Designing a Minibinder for an NADH-Quinone Reductase

How does a small protein grip a surface made largely of loops, where oily side chains lie among charges and polar backbone groups? Covering the oily parts is favorable, but any polar group stripped of water needs a new partner. That is the problem posed by this site on NADH-quinone reductase from Alteromonadaceae. Every structure and outcome here is a computed prediction, untested by experiment.

The target, possibly a single domain of the protein, is: MNKFYFRDIENDPVVINYLEVQSFEMNVYLVLICIGQRSGLVYDNEDKPMRFYSAGQIRELFAHCHVEKSVMKHDTPYDEMIGNPPKASHSVALPFTMALPY

The starting binder, 67 residues long, is: NEDKEIVEKLEKVYEKGKLKELSNIFLGYPEEDMKKYIEQGKAEEYLQKLKKDATIEEIKAILEYVL

A model of the two together, with the target as the first chain:
């Protein structure tokens, strides 16, 4: 997986082929993007996955980019002491639009 | 109409005690605020707040997932 530093995206009207908002039960979003054949999380200036705190924030911070496809993936940790369930991971794709709703 | 359908789903999420799950997906909309609006009979008004940050399709999909 690649790393995409937000500082590099912030100044350039990049064409993003795929933007995935990753939702966890931790009150933050992470963002994964694909540009061409490279894909990876968006990182902050401290070399950590950048944390986003609302859908509006994500839309505003990427408003200068052209996003071809976007979704939200929500992952519930159906955790327990034992590892992952042997069946499907509990992840769901939900619609997410980059256009402002108003 | 669409708003009435969505309001009914939001009220049903409340009745099932699943507002916390909704707030975990829809960041920026605390469970306590949703609960207060719904209990005061203002679920329609709260839907208008959500529509400022999401489309009807997005809101409906999240509610249907939680239900």
């Amino acid at each position: 997986m690649n790393k995409f530093y937000f500082r590099d995206i912030e100044n350039d009207p990049v064409v993003i082929n795929y933007l995935e908002v990753q939702s966890f039960e931790m009150n933050v979003y992470l963002v994964l993007i694909c540009i061409g054949q490279r894909s990876g999380l968006v990182y902050d200036n401290e070399d950590k996955p950048m944390r986003f705190y609302s859908a509006g924030q994500i839309r505003e911070l990427f408003a200068h980019c052209h996003v071809e496809k976007s979704v939200m993936k929500h992952d519930t940790p159906y955790d327990e002491m034992i590892g992952n369930p042997p069946k499907a991971s509990h992840s769901v794709a939900l619609p997410f639009t980059m256009a402002l709703p108003y | 109409n669409e708003d009435k359908e969505i309001v009914e789903k939001l009220e049903k999420v409340y009745e099932k005690g699943k507002l916390k799950e909704l707030s975990n997906i829809f960041l920026g909309y605390p469970e306590e605020d949703m609960k207060k609006y719904i209990e005061q009979g203002k679920a329609e008004e709260y839907l208008q707040k959500l529509k400022k940050d999401a489309t009807i399709e997005e809101i409906k999909a999240i509610l249907e997932y939680v239900l």

We begin with no reliable placement of this binder on the target. Is changing its aspartate 53 to glutamate, in the fourth helix, likely to gain or lose affinity? It is likely to lose affinity. The longer side chain keeps the negative charge, but the binder still finds no definite position, so no contacts can explain the decline. We keep the starting design.

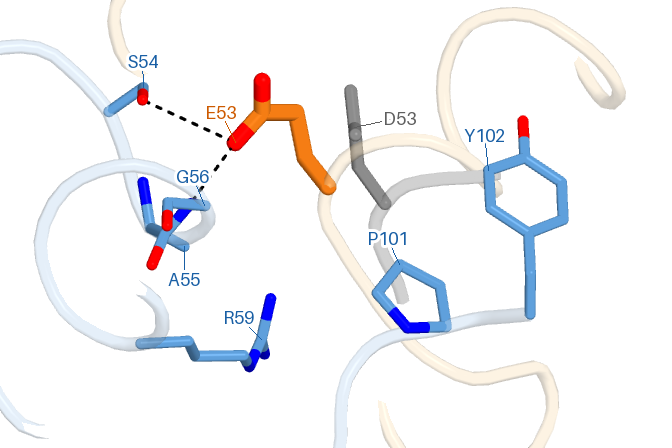
Aspartate 53 to glutamate near the target's Ala55, Gly56 and Arg59, with the old side chain gray, the new one orange and target residues blue. Only one of the repeated predictions is pictured each time, with dashes for its possible hydrogen bonds; only those that persist from model to model count as bonds in the text.

Does the binder bind better with leucine 27 to valine, a loop position with no dependable contacts as yet? Yes, it is predicted to bind far better. The binder now docks, with Val27 resting against the target's Asn27, Val28, Tyr29 and Tyr53 and its backbone hydrogen bonding to Tyr29. Valine is shorter than leucine and branches closer to the backbone, which probably lets the loop come near enough to do both jobs. This becomes the best design so far.

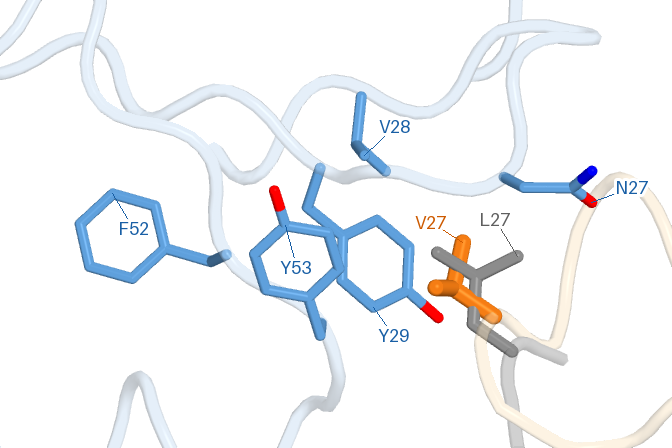
Leucine 27 to valine beside the target's Asn27, Val28, Tyr29 and Tyr53.

In the binder's second helix, Ile25 lies against the target's His74 and makes a backbone hydrogen bond to Tyr29. Does isoleucine 25 to leucine make a better binder? No, the prediction is a much worse one, with no reliable docking. The two side chains are isomers, so shape is the likely issue: moving the branch outward may spoil the fit at His74. Ile25 stays.

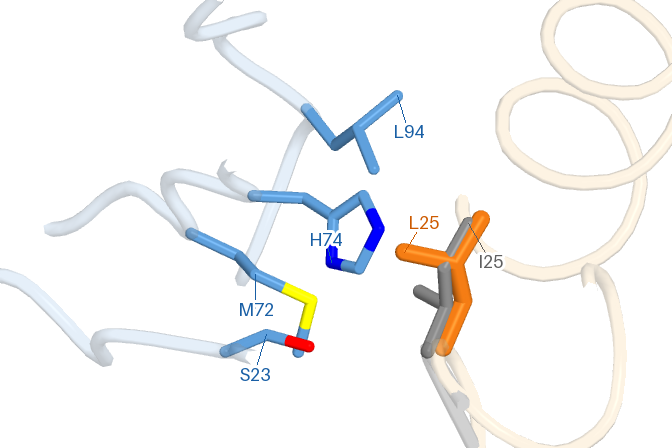
Isoleucine 25 to leucine, laid onto the earlier design's pose, near the target's Ser23, Met72, His74 and Leu94.

The binder's loop residue Ala54 only grazes the target's Arg59 and Pro101. Is alanine 54 to tyrosine better, worse or equivalent? Better, by prediction. Tyr54 hydrogen bonds to the target's Tyr29 and presses against Ala55. There is a price, as the binder's Asp53 gives up its salt bridge with Arg59 and its hydrogen bond to the backbone of Gly56. A ring that both covers surface and carries a hydroxyl apparently more than repays that loss. We carry Tyr54 forward with Val27.

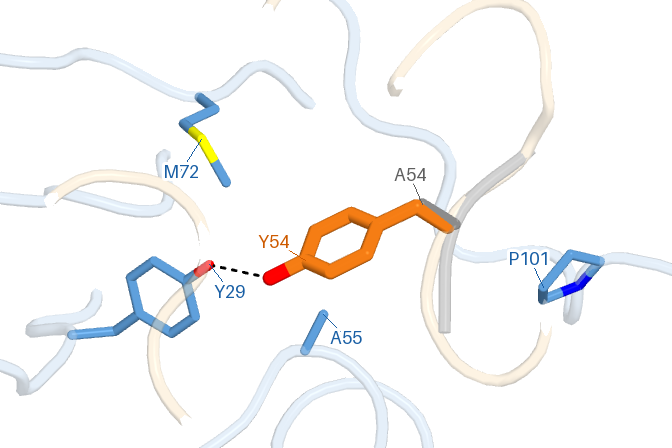
Alanine 54 to tyrosine among the target's Tyr29, Ala55, Met72 and Pro101.

The binder's Val27 touches the target's Asn27, Val28, Tyr29 and Tyr53. Would valine 27 to asparagine gain or lose affinity? It is likely to lose a great deal. The asparagine hydrogen bonds to the backbone of the target's Asn27 and still touches that residue and Tyr29. However, the contacts with Val28 and Tyr53 disappear, along with the backbone bond to Tyr29. One new polar link seems a poor exchange for a close nonpolar fit, and we keep valine.

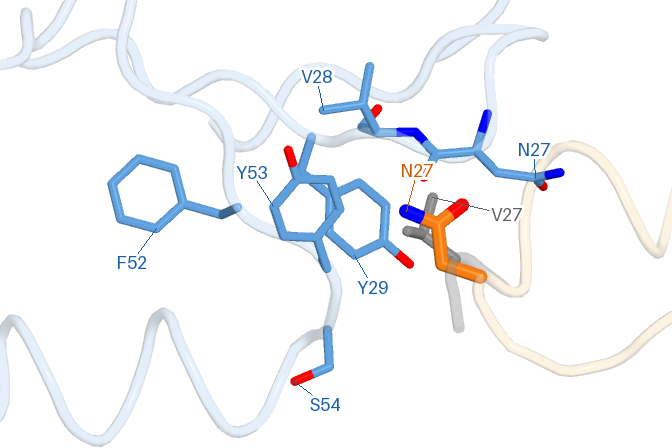
Valine 27 to asparagine beside the target's Asn27, Val28, Tyr29 and Tyr53.

In the binder's fifth helix, Glu58 forms a salt bridge with the target's Arg59, lies along Pro95 and Phe96, and hydrogen bonds to the backbone of Thr97. Does the binder bind better with glutamate 58 to tyrosine? No, it is predicted to bind far worse, and it no longer settles on the target. Tyrosine can hydrogen bond, but it has no charge to offer Arg59, and its ring may be too bulky here.

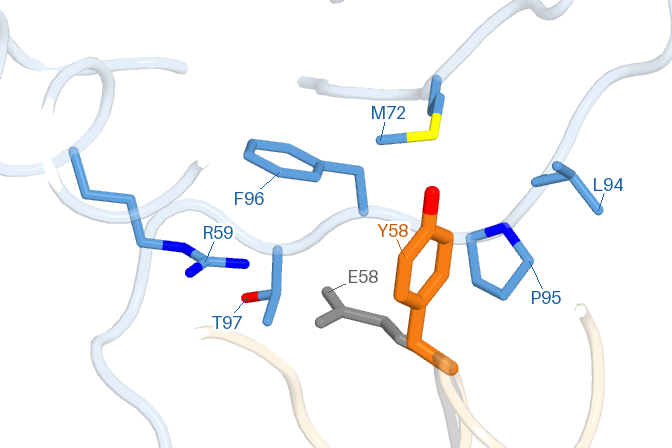
Glutamate 58 to tyrosine, laid onto the earlier design's pose, near the target's Arg59, Pro95, Phe96 and Thr97.

Given that Glu58 touches the target's nonpolar Pro95 and Phe96, does glutamate 58 to phenylalanine make a better binder? No, the computed result is a much worse one, again without a clear docking position. Phenylalanine can supply neither the salt bridge nor a side-chain hydrogen bond, which suggests that oily contact cannot replace the carboxylate.

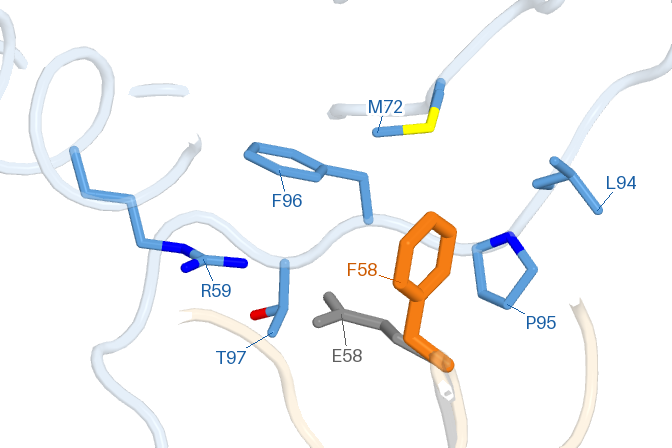
Glutamate 58 to phenylalanine, laid onto the earlier design's pose, near the target's Arg59, Pro95, Phe96 and Thr97.

What about glutamate 58 to aspartate, which shortens the partner of the target's Arg59 by one carbon and keeps its charge: better, worse or equivalent? Far worse, according to the prediction. Asp58 still touches Pro95 and bonds to the backbone of Thr97. It even adds another hydrogen bond to Thr97, and the binder's Thr55 comes to rest on that residue too. But the salt bridge and the Phe96 contact are gone. The charge, it appears, needs enough reach to meet the arginine, so Glu58 stays.

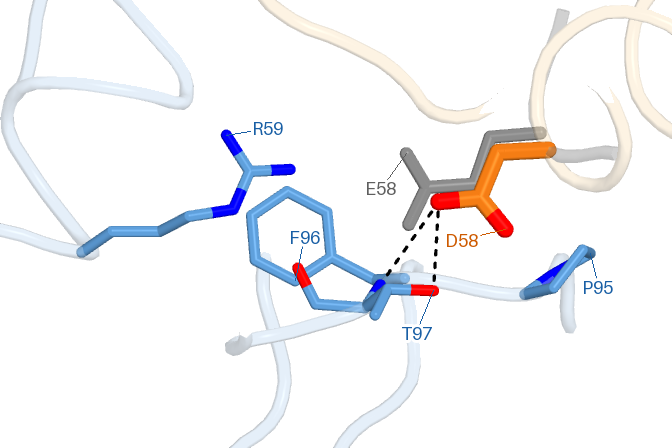
Glutamate 58 to aspartate near the target's Arg59, Pro95, Phe96 and Thr97.

Asn24, in the binder's second helix, leans on the target's Glu25. Is asparagine 24 to valine likely to gain or lose affinity? Likely neither; affinity probably holds. Val24 touches the target's Phe24, Glu25 and His74 and makes a backbone hydrogen bond to Ser23, while the binder's Glu21 gains a hydrogen bond to His74. These additions do not explain the level result, and they remind us that more contacts need not mean a better design. The substitution is left behind.

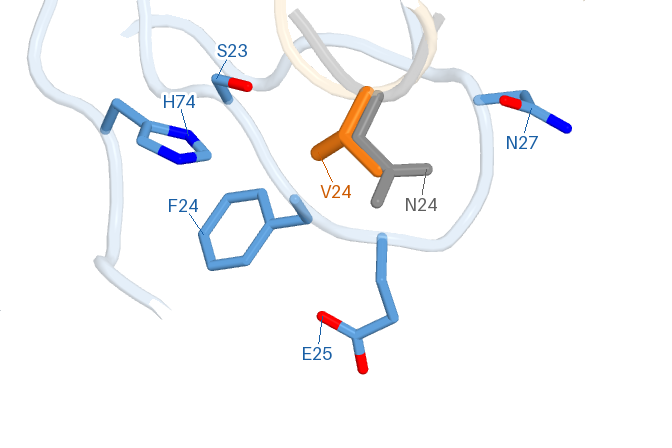
Asparagine 24 to valine near the target's Ser23, Phe24, Glu25 and His74.

Return to the binder's Glu58, which links the target's Arg59 and Thr97. Does the binder bind better with glutamate 58 to histidine? No, modelled binding is far worse, and the docking becomes uncertain. Histidine is polar, but it is neutral or positive and so makes a poor partner for arginine. Like the other substitutions here, it probably fails to put a negative charge where Arg59 can use it.

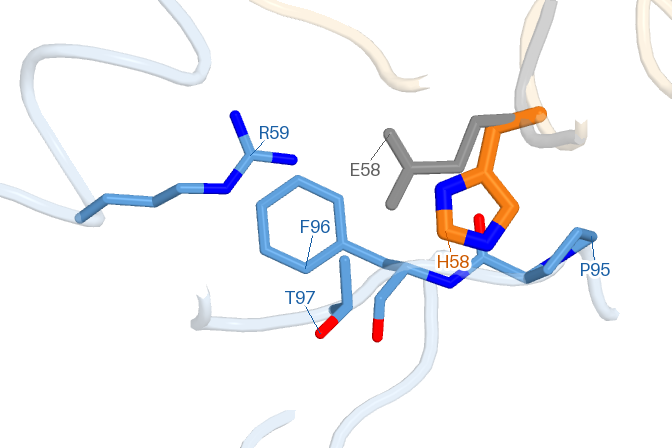
Glutamate 58 to histidine, laid onto the earlier design's pose, near the target's Arg59, Pro95, Phe96 and Thr97.

The binder's Val27 combines side-chain packing with a backbone bond to the target's Tyr29. Does valine 27 to proline make a better binder? No, we expect a much worse one. Pro27 still meets the target's Asn27, Val28 and Tyr29, but it loses Tyr53 and the hydrogen bond, and the binder's Glu58 slips off Pro95. Although compact and nonpolar, proline has no backbone NH and restricts the chain's angles. Either feature could cost the loop its bond.

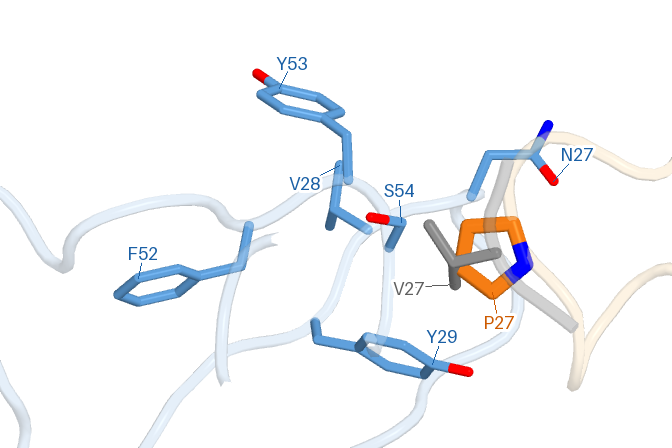
Valine 27 to proline beside the target's Asn27, Val28, Tyr29 and Tyr53.

Two of the target residues that Val27 touches, Tyr29 and Tyr53, are aromatic. Is valine 27 to phenylalanine better, worse or equivalent? The prediction is far worse, with no trustworthy placement of the binder. Aromatic rings can pack well together, but only when there is room, and this one probably holds the loop away from the surface.

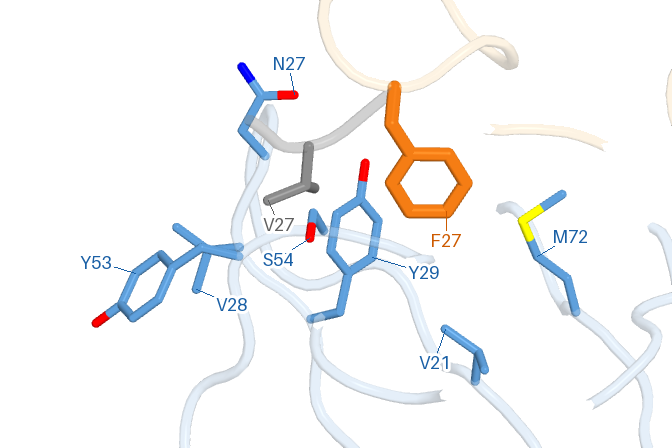
Valine 27 to phenylalanine near the target's Asn27, Val28, Tyr29 and Tyr53.

With Tyr54 now in the binder, and Val27 seated against the target's Val28 and Tyr29, would the reversal, valine 27 to leucine, gain or lose affinity? It is likely to lose heavily. The binder again lacks a settled position, as it did at the start. Tyr54 does not make up for the missing valine, and even one extra carbon with a shifted branch seems more than this spot accepts. Valine remains.

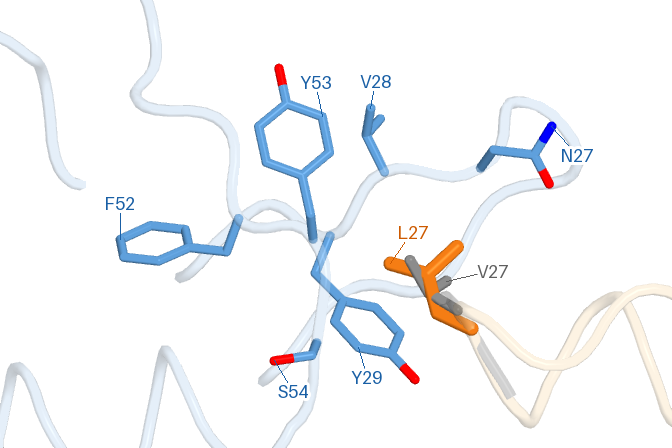
Valine 27 to leucine beside the target's Asn27, Val28, Tyr29 and Tyr53.

Gln40, in the binder's third helix, has no lasting contact with the target. Does the binder bind better with glutamine 40 to glutamate? No, predicted binding is about the same. Glu40 makes no steady contact either, so its new charge presumably sits too far away to matter. We keep glutamine.

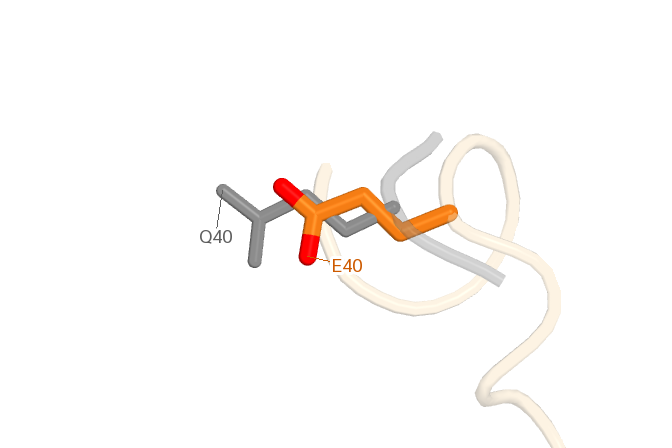
Glutamine 40 to glutamate, with no target residue close enough to be drawn.

Ile62, in the binder's fifth helix, just brushes the target's Leu94. Does isoleucine 62 to arginine make a better binder? No, the computed outcome is a much worse one, with no dependable docking. So light a contact hardly explains so large a loss. A long, charged side chain may be unwelcome beside Leu94, or the isoleucine may help hold the binder's own helices together. Ile62 stays.

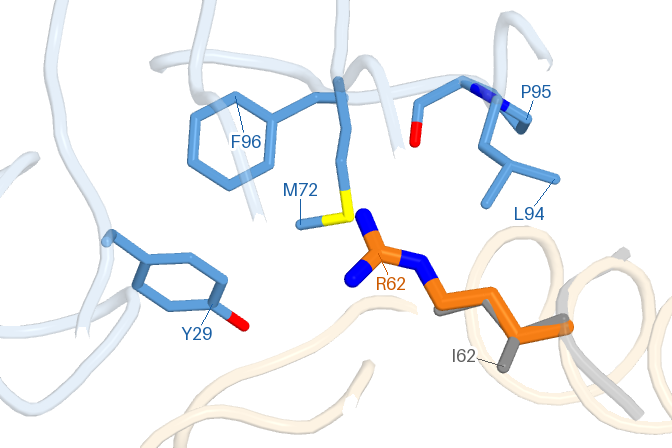
Isoleucine 62 to arginine, laid onto the earlier design's pose, near the target's Met72, Leu94, Pro95 and Phe96.

The binder's Asn24 still rests against the target's Glu25. Is asparagine 24 to histidine better, worse or equivalent? It is predicted to be better. His24 touches the same Glu25, so no new partner accounts for the gain. Its polar ring, which can carry a positive charge, may suit that acidic neighbor more than asparagine or valine does, although no salt bridge appears. His24 joins Val27 and Tyr54 in the best design so far.

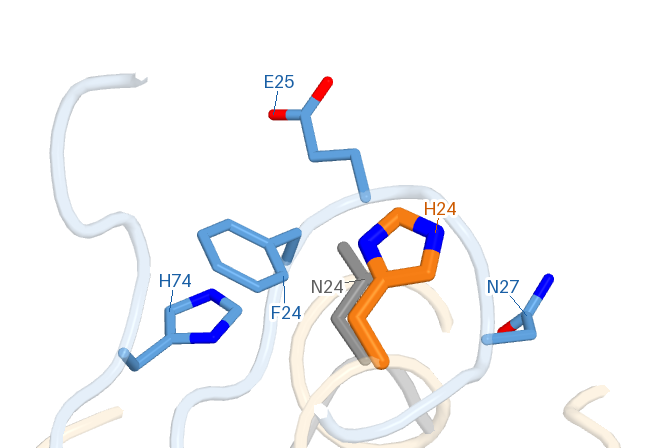
Asparagine 24 to histidine near the target's Phe24, Glu25, Asn27 and His74.

The binder's loop residue Phe26 makes only glancing contact with the target's Tyr29. Is phenylalanine 26 to leucine likely to gain or lose affinity? Likely neither. Leu26 skims Tyr29 just as lightly, suggesting that the aromatic ring adds little at the interface. We keep phenylalanine.

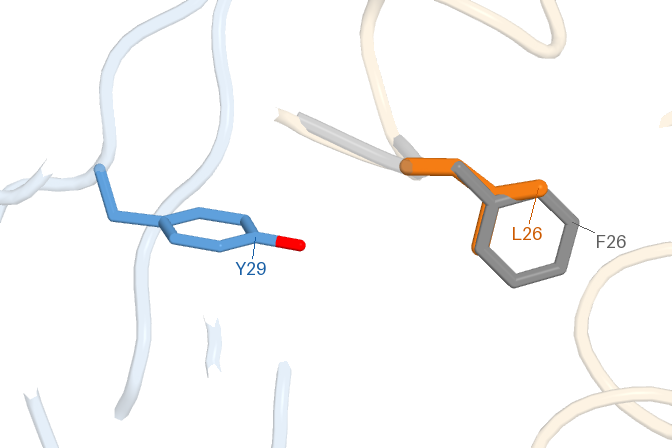
Phenylalanine 26 to leucine near the target's Tyr29.

The best design overall therefore carries leucine 27 to valine, alanine 54 to tyrosine and asparagine 24 to histidine. It is predicted to bind far better than the starting design, through an interface modelled with confidence.

Its sequence is: NEDKEIVEKLEKVYEKGKLKELSHIFVGYPEEDMKKYIEQGKAEEYLQKLKKDYTIEEIKAILEYVL

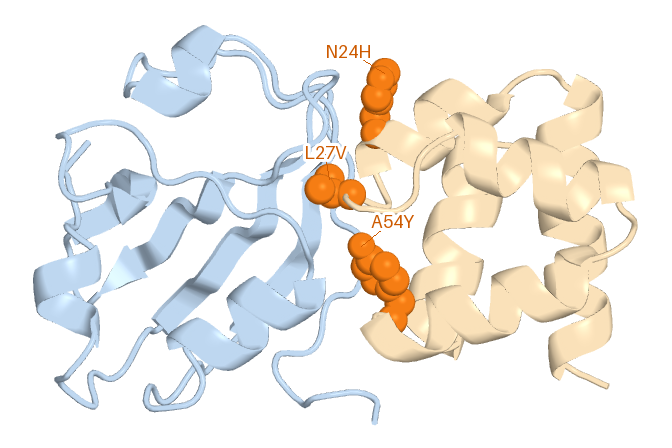
The whole final complex, with the target pale blue, the binder pale orange and the side chains that differ from the start as orange spheres.

What, then, does this target want? The predictions favor a binder gathered around the target's Tyr29, which hydrogen bonds with the binder's Tyr54 and with the backbones of Ile25 and Val27. Position 27 calls for valine, small, nonpolar and branched near the backbone. Position 25 prefers isoleucine to leucine against the target's His74. Position 54 benefits from a tyrosine that also covers Ala55, and position 24 from a histidine beside the target's Glu25.

They also favor glutamate at binder position 58, long enough to pair with the target's Arg59 while touching Phe96 and bonding to the backbone of Thr97. Around it, the binder's Asp53 makes a backbone hydrogen bond to Arg59, Glu57 and Ala61 lie on Pro95, and Tyr65 covers His74, Val92 and Leu94, though no variant tests those last three binder positions.

The substitutions to avoid, on these predictions, are a larger side chain, asparagine or proline at 27, a ring or a shorter acid at 58, and arginine at 62. Conservative changes at 26 and 40 matter little, but at 25, 27 and 58 even a close chemical relative is expected to cost much of the binding.